The target is a WapI family immunity protein from Hymenobacteraceae.

Target sequence: MKVQNELKNRTIEVIVAESIKEDYPSYRLEVGLDTEIIKGSFRKHIWISLGDLENFISSLNELDKTRKGQAEIQGMSPGEFTLYFRAIDNLGHLAVGINLLEEDRIANDYSYDIKVEFQVDPTILPSVISDLRKIIE

Starting nanobody, numbered sequentially along the chain like the target: QVQLVESGGGLVQAGGTLKLSCAASGSFFSILLMAWYRQAPGKQRELVASIANDGRIKYADSVKGRFTISKDNAENTLYLRMNSLKPEDTAVYYCKAIVFNPERFLYYWGQGTQVTVSS

Backbone model:
Amino acid sequence: MKVQNELKNRTIEVIVAESIKEDYPSYRLEVGLDTEIIKGSFRKHIWISLGDLENFISSLNELDKTRKGQAEIQGMSPGEFTLYFRAIDNLGHLAVGINLLEEDRIANDYSYDIKVEFQVDPTILPSVISDLRKIIE
Amino acid sequence: QVQLVESGGGLVQAGGTLKLSCAASGSFFSILLMAWYRQAPGKQRELVASIANDGRIKYADSVKGRFTISKDNAENTLYLRMNSLKPEDTAVYYCKAIVFNPERFLYYWGQGTQVTVSS
């Protein structure tokens, strides 16, 4: 899944790197972020469940239909990863956002707390939904 | 570590009812799914029913409509109410838990409880 603004100079990319299909279906994600000031690849242990992915798809369909509210998915580790789409006004404008957090005070010499949001064309929602459904298939 | 302790097995006549319990204890961040499996002599262990942390439930076709899985989240205890028992339900019943420890999936099994259904 790749989400870009109209100028294609801001990008969030999400790739399924690993899948668990049995018992409790879950997906390990790799996240790419490329904006004017922030550029990175986040290959840490971000896991999402099938149930949360289905709920996200349902919320995205409602957002696409109504152009109101927000659709959000969180990673299975609290606070680590959030991806969302939200209505930013009553004129049909939409934003995509991502929150990424790493706290490792013992083993590593780094941490980060990244929050990025940018406007997107709402007509991308059908393709985003289609790409997310393909993860389940 | 997580420990799973099953109880409630025994001998019952066909058409009877039993309620199995599985108590989970120990150190864990979250239990993603708990399940009942069974193994009859000479057969492979098979899923009976499962319940996920989001409330999603799954049953084997052979028990659907007769068995009910439930969970008490406050006590971390899994239940299986078995109605209309048949001799074919005779097996050792095992409790399973899937636990998410940050970044890893861990799988735990109980030691099992015998259910015997006489004709």

Nothing here is measured in a laboratory: the structures and the effect of each replacement are all computed predictions.

The first step is F105T, in the binder's CDR3, where F105 packs against the target's I20, S26, W47 and M76. The result is a very large predicted loss, and the starting design remains the parent sequence. The variant cannot be confidently placed on the target. A small, polar threonine probably makes a poor partner for this mostly hydrophobic patch.

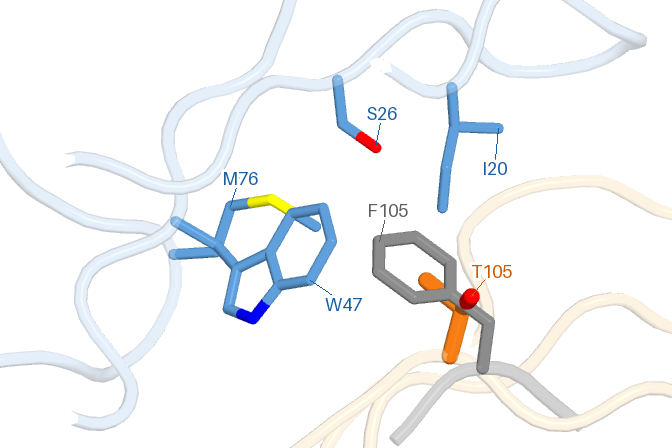
F105T beside the target's I20, S26, W47 and M76, with the old side chain in gray, the new one in orange and target residues in blue. Throughout, dashed lines are the polar contacts of just the one model drawn; the text counts only contacts that most of the models share.

F100W changes another CDR3 phenylalanine, one that rests on the target's W47 and M76. This variant is a better predicted binder and becomes the parent sequence. Tryptophan keeps both contacts and adds hydrogen bonds to S77 and the backbone of M76. Its larger ring system carries an NH group, so it can plausibly combine packing with polar bonding in a way phenylalanine cannot.

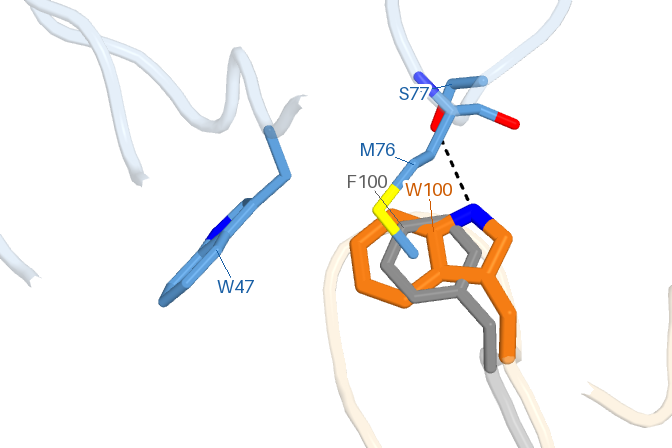
F100W with the target's W47, M76 and S77.

In CDR1, L33N replaces a leucine that lies against the target's Y24. It is predicted to be very damaging and is dropped. No reliable binding arrangement emerges, which suggests that a short, polar amide cannot supply the nonpolar surface that the tyrosine ring needs.

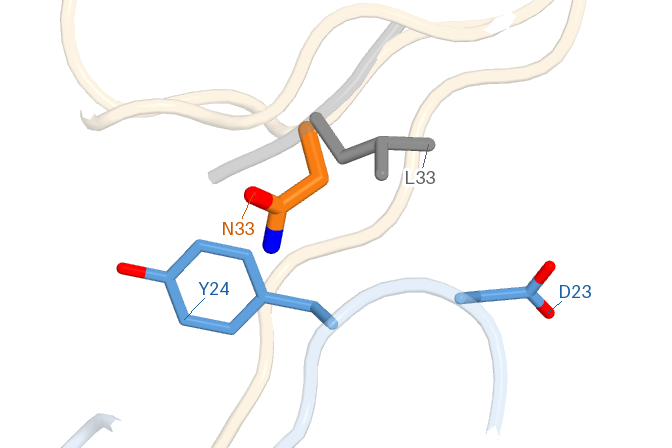
L33N, laid onto the earlier design's pose, with the target's D23 and Y24.

Next door, L32F alters a leucine that touches both Y24 and M76 of the target. The variant ranks far worse, so the leucine stays. Its position on the target is uncertain, leaving no contacts to interpret. Both side chains are hydrophobic, so the difficulty may be fitting a broad, rigid ring into these surroundings.

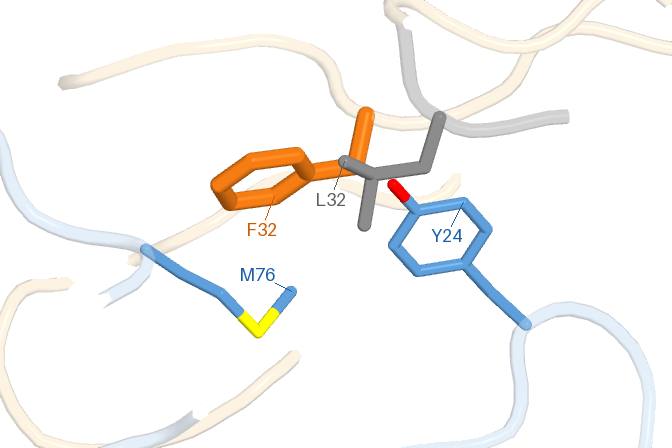
L32F with the target's Y24 and M76.

I98L swaps one isomer for another in CDR3, where I98 packs against the target's D23. It is predicted to be harmless but no improvement, and is not kept. Leucine leans on Y24 instead, while the binder's Y107 gains a hydrogen bond to D23 and its L33 loses contact with Y24. These small shifts appear to cancel out.

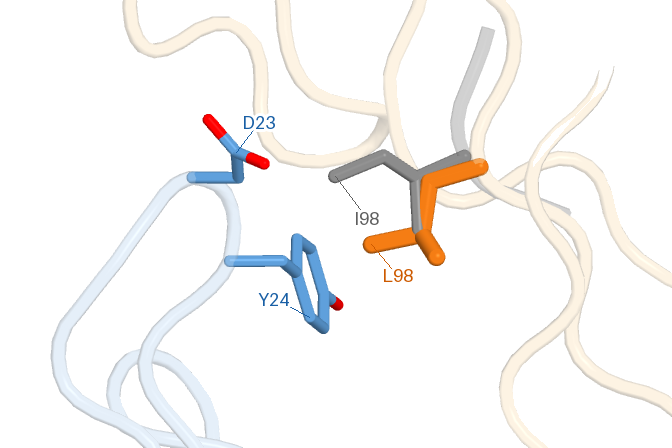
I98L with the target's D23 and Y24.

E103L removes a charge from CDR3, at a glutamate that only grazes the target's H45 and S77 in the parent sequence. This is a predicted loss, and E103 is retained. The variant has no dependable modelled placement, and such faint contacts do not explain why. The glutamate may matter as a polar residue at the edge of the interface.

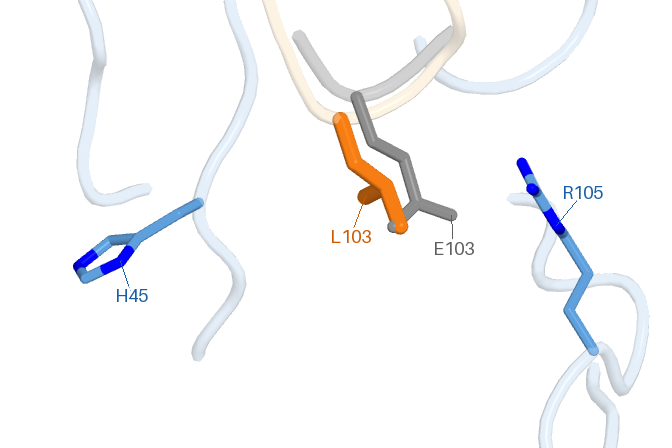
E103L with the target's H45 and R105.

F105P returns to the CDR3 phenylalanine covering the target's I20, S26, W47 and M76. Proline is predicted to be advantageous and joins the parent sequence. It touches only I20 and W47, but its neighbors find new partners: the backbone of the binder's E103 hydrogen-bonds to W47, and its R104 forms a salt bridge with the target's E18. These seem to outweigh R104's approach to the like-charged target R28 and the loss of W100's bond to the M76 backbone. Since threonine fared badly, small size is an unlikely explanation; proline's nonpolar ring may instead hold the loop in a favorable shape.

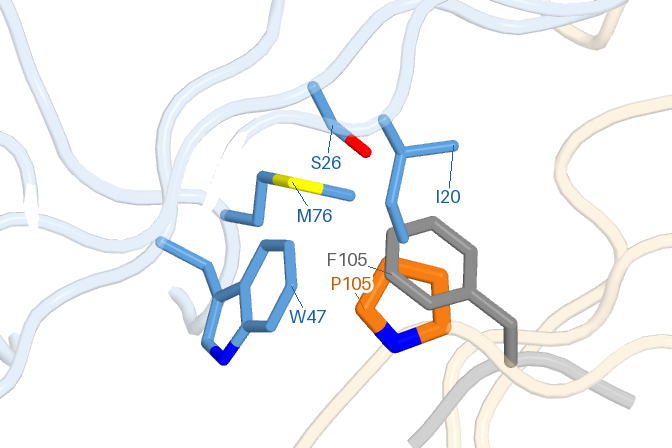
F105P with the target's I20, S26, W47 and M76.

L32F is now tried with P105 in place, the CDR1 leucine still packing on the target's Y24 and M76. The outcome is a large predicted loss, and the replacement is discarded. Again the complex cannot be modelled with confidence, so the change in CDR3 has apparently done little to accommodate the ring.

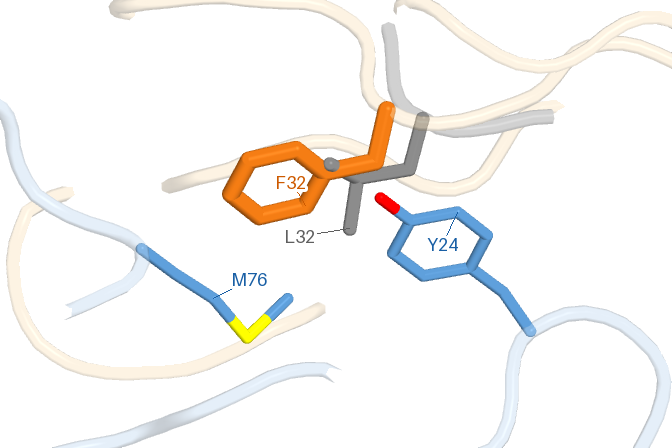
L32F with the target's Y24 and M76.

L33Y puts an aromatic residue in CDR1 where leucine now contacts the target's D23 and Y24. It ranks better and is carried forward. Tyrosine preserves both contacts and adds a hydrogen bond to D23, although the binder's I98 no longer packs on that aspartate. The likely advantage is that tyrosine offers a polar tip while keeping the broad packing surface that asparagine lacks.

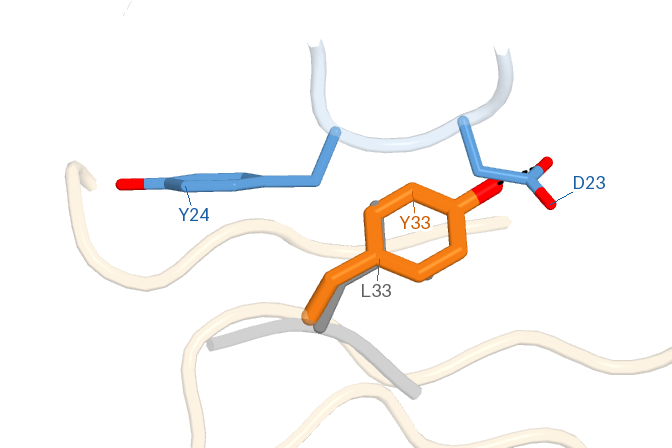
L33Y with the target's D23 and Y24.

Y33G removes that side chain, which packs on the target's D23 and Y24 and hydrogen-bonds to D23. The variant is a much poorer predicted binder, so Y33 stays. Glycine makes no lasting contact, and the binder's N53 stops packing on Y24. The binder's Y37 and I98 settle against D23, but this seems inadequate compensation for losing the bulk at position 33.

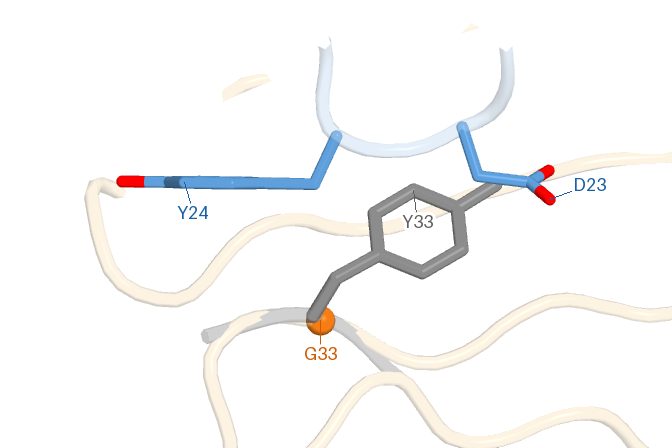
Y33G with the target's D23 and Y24.

With Y33 beside it, the leucine on the target's Y24 and M76 is again the subject of L32F. The replacement is predicted to be harmful and is not adopted. This time the contacts can be read: phenylalanine reaches the same two residues, but the binder's F29 loses the target's P78, and W100 loses its hydrogen bond to S77. The ring seems to disturb its surroundings without winning a new partner.

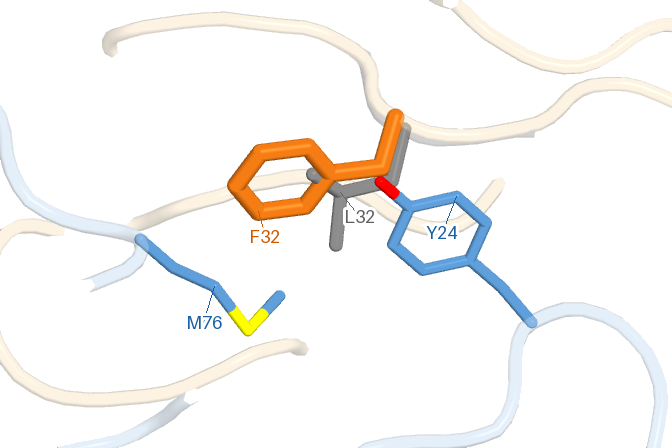
L32F with the target's Y24 and M76.

The next step is F28S+I98Y. The binder's F28, in CDR1, has no persistent target contact, while I98 in CDR3 now lies against the target's Y24. The pair ranks worse, and neither replacement is kept. S28 also stays clear of the target, whereas Y98 packs on I20, Y24 and S26 and hydrogen-bonds to S26. The binder's K96 gains a salt bridge to E22, and its Y107 engages E22 and the Y24 backbone. Against this, packing is lost between the binder's F29, N53 and K96 and the target's P78, Y24 and D23, respectively. F28 may help support CDR1, but the loss cannot be assigned to either replacement alone.

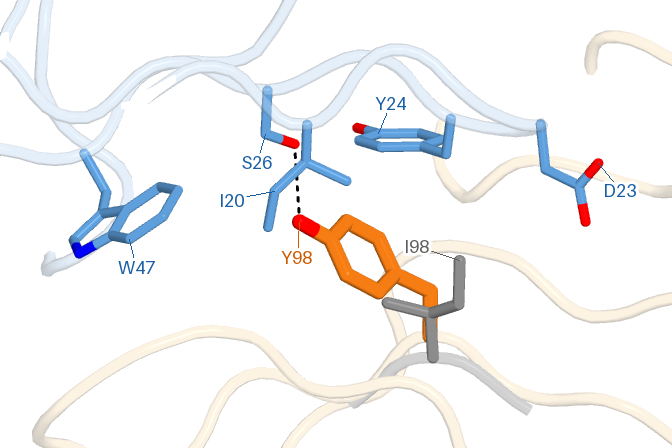
I98Y with the target's I20, D23, Y24, S26 and W47.

L32F+I98Y changes the CDR1 leucine on the target's Y24 and M76 together with the CDR3 isoleucine on Y24. The combination gives a predicted gain and becomes the parent sequence. F32 keeps the leucine's partners, while Y98 spans I20, Y24 and S26 and hydrogen-bonds to S26. Elsewhere, the binder's E103 packs on H45, P105 reaches M76, and Y107 bonds to the E22 backbone. The costs are F29's packing on P78, N53's packing on Y24 and Y33's hydrogen bond to D23. L32F alone was a predicted loss on the same parent sequence, so Y98 appears to make the difference. Whether F32 helps in its company is unknown, because I98Y is never tried alone.

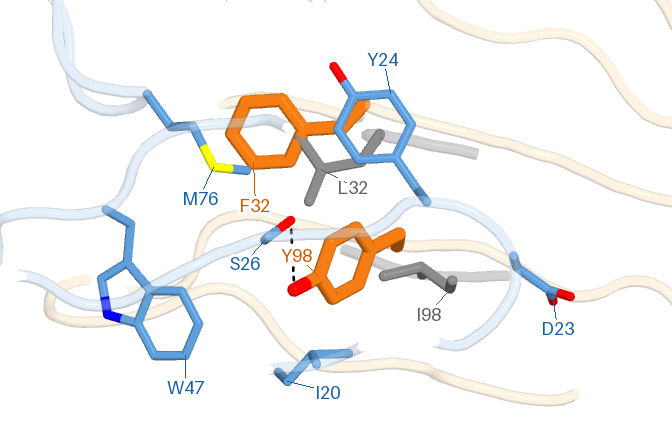
L32F+I98Y with the target's I20, D23, Y24, S26, W47 and M76.

Y98L exchanges the CDR3 tyrosine, which covers the target's I20, Y24 and S26 and bonds to S26, for an aliphatic residue. This is predicted to be damaging, and Y98 remains. Leucine reaches only Y24, and the binder's E103 no longer packs on H45. The comparison suggests that tyrosine's reach and hydroxyl group supply something hydrophobicity alone does not.

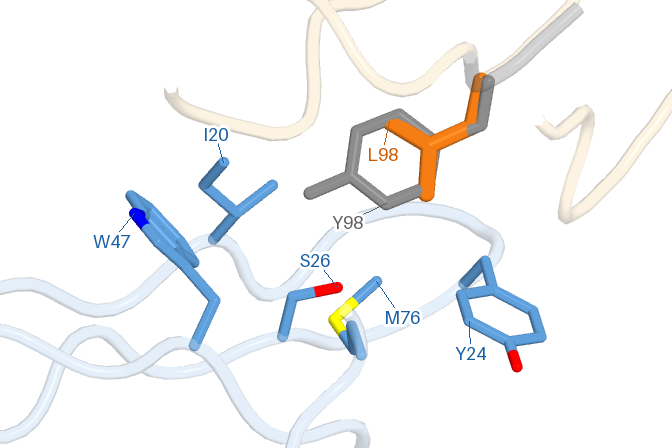
Y98L with the target's I20, Y24, S26, W47 and M76.

Y98R offers the same target residues, I20, Y24 and S26, a long, positively charged side chain. The variant ranks far worse and is set aside. No trustworthy complex is obtained. Arginine has length and can donate hydrogen bonds, but it probably puts a charge into a site better filled by a neutral ring.

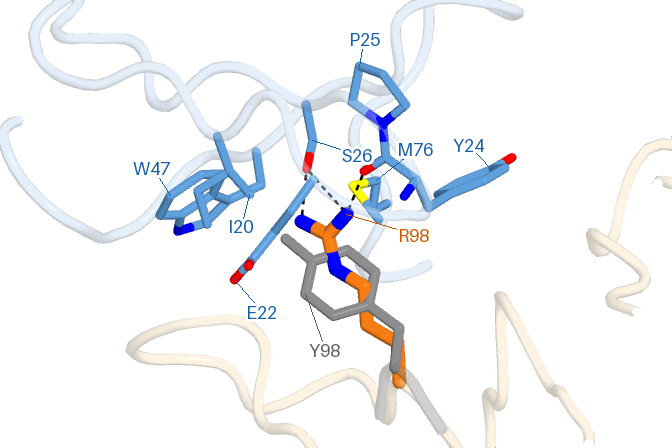
Y98R with the target's I20, E22, Y24, P25, S26, W47 and M76.

In CDR2, N53D modifies an asparagine that hydrogen-bonds to the target's Y24. It is predicted to be tolerated, ranking about level with the parent sequence, which stays unchanged. Aspartate keeps the bond and also packs on Y24. The two side chains have similar shapes and both accept hydrogen bonds, which likely makes them interchangeable here.

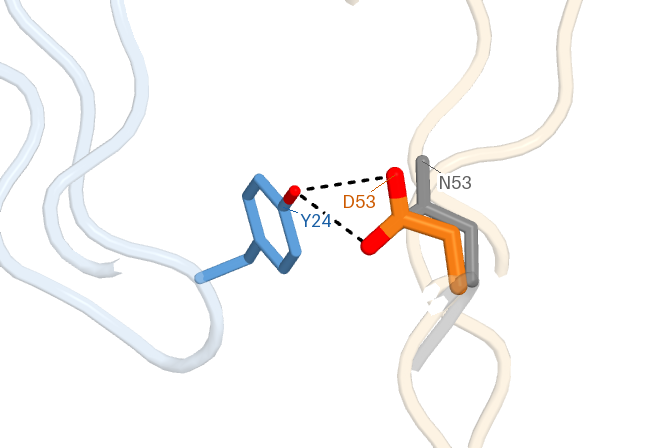
N53D with the target's Y24.

R56T shortens another CDR2 residue. This arginine forms a salt bridge with the target's helical E54 in the starting design, but now only brushes it. The predicted effect is neutral, and R56 is left in place. Threonine has no regular contact with the target, suggesting that this peripheral pairing contributes little by this stage.

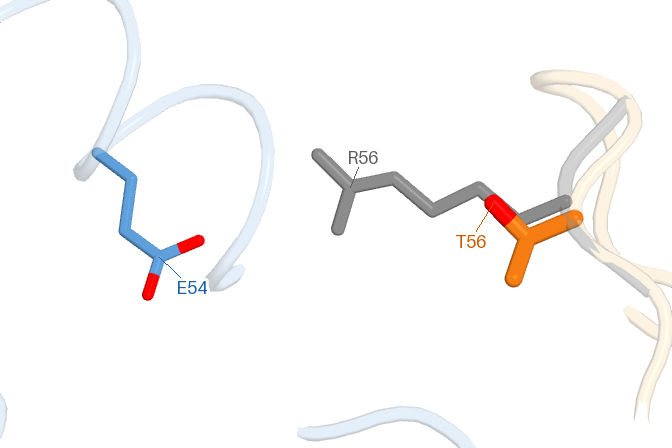
R56T with the target's E54.

W100Y changes the CDR3 tryptophan that rests on the target's W47, M76 and S77. The variant is a poorer predicted binder, so tryptophan is kept. Tyrosine touches the same three residues, but the binder's E103 loses its packing on H45. With phenylalanine also ranking below tryptophan earlier, the double ring seems to fill this site, or support the loop, better than a single one.

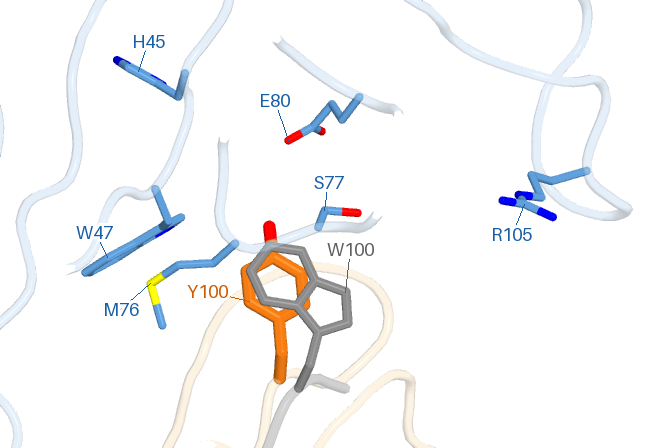
W100Y with the target's H45, W47, M76, S77, E80 and R105.

The best design overall carries L32F+L33Y+I98Y+F100W+F105P. It is a far better predicted binder than the starting nanobody, and its interface is modelled with confidence.

Final sequence: QVQLVESGGGLVQAGGTLKLSCAASGSFFSIFYMAWYRQAPGKQRELVASIANDGRIKYADSVKGRFTISKDNAENTLYLRMNSLKPEDTAVYYCKAYVWNPERPLYYWGQGTQVTVSS

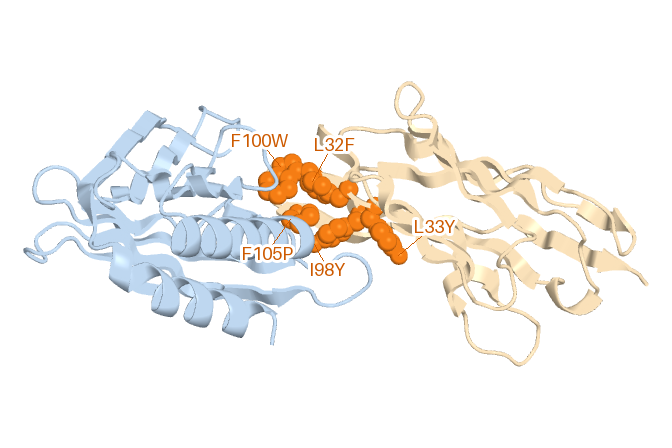
The whole final complex, with the target in pale blue, the binder in pale orange and the side chains that differ from the start as orange spheres.

For this target, the predictions favor surrounding its Y24 loop with aromatic residues and covering the neighboring I20, W47 and M76 with CDR3. On the binder, that means a bulky side chain at 33, best tyrosine among those tried, and a tyrosine at 98 that reaches I20 and hydrogen-bonds to the target's S26. Position 100 does best with tryptophan, and 105 with a loop-constraining proline. Position 32 holds a hydrophobic residue against Y24 and M76, with phenylalanine favored only in the company of Y98.

Polar contacts complete the modelled interface: the binder's K96 pairs with the target's E22 and D23, Y37 with D23, R104 with E18, E103 with H45, and Y107 with the backbone of E22 and Y24. In CDR2, position 53 accepts asparagine or aspartate, and the arginine at 56 appears dispensable. The predictions argue against glycine or asparagine at 33, leucine or especially arginine in place of Y98, a single ring at 100, leucine at 103 and threonine at 105.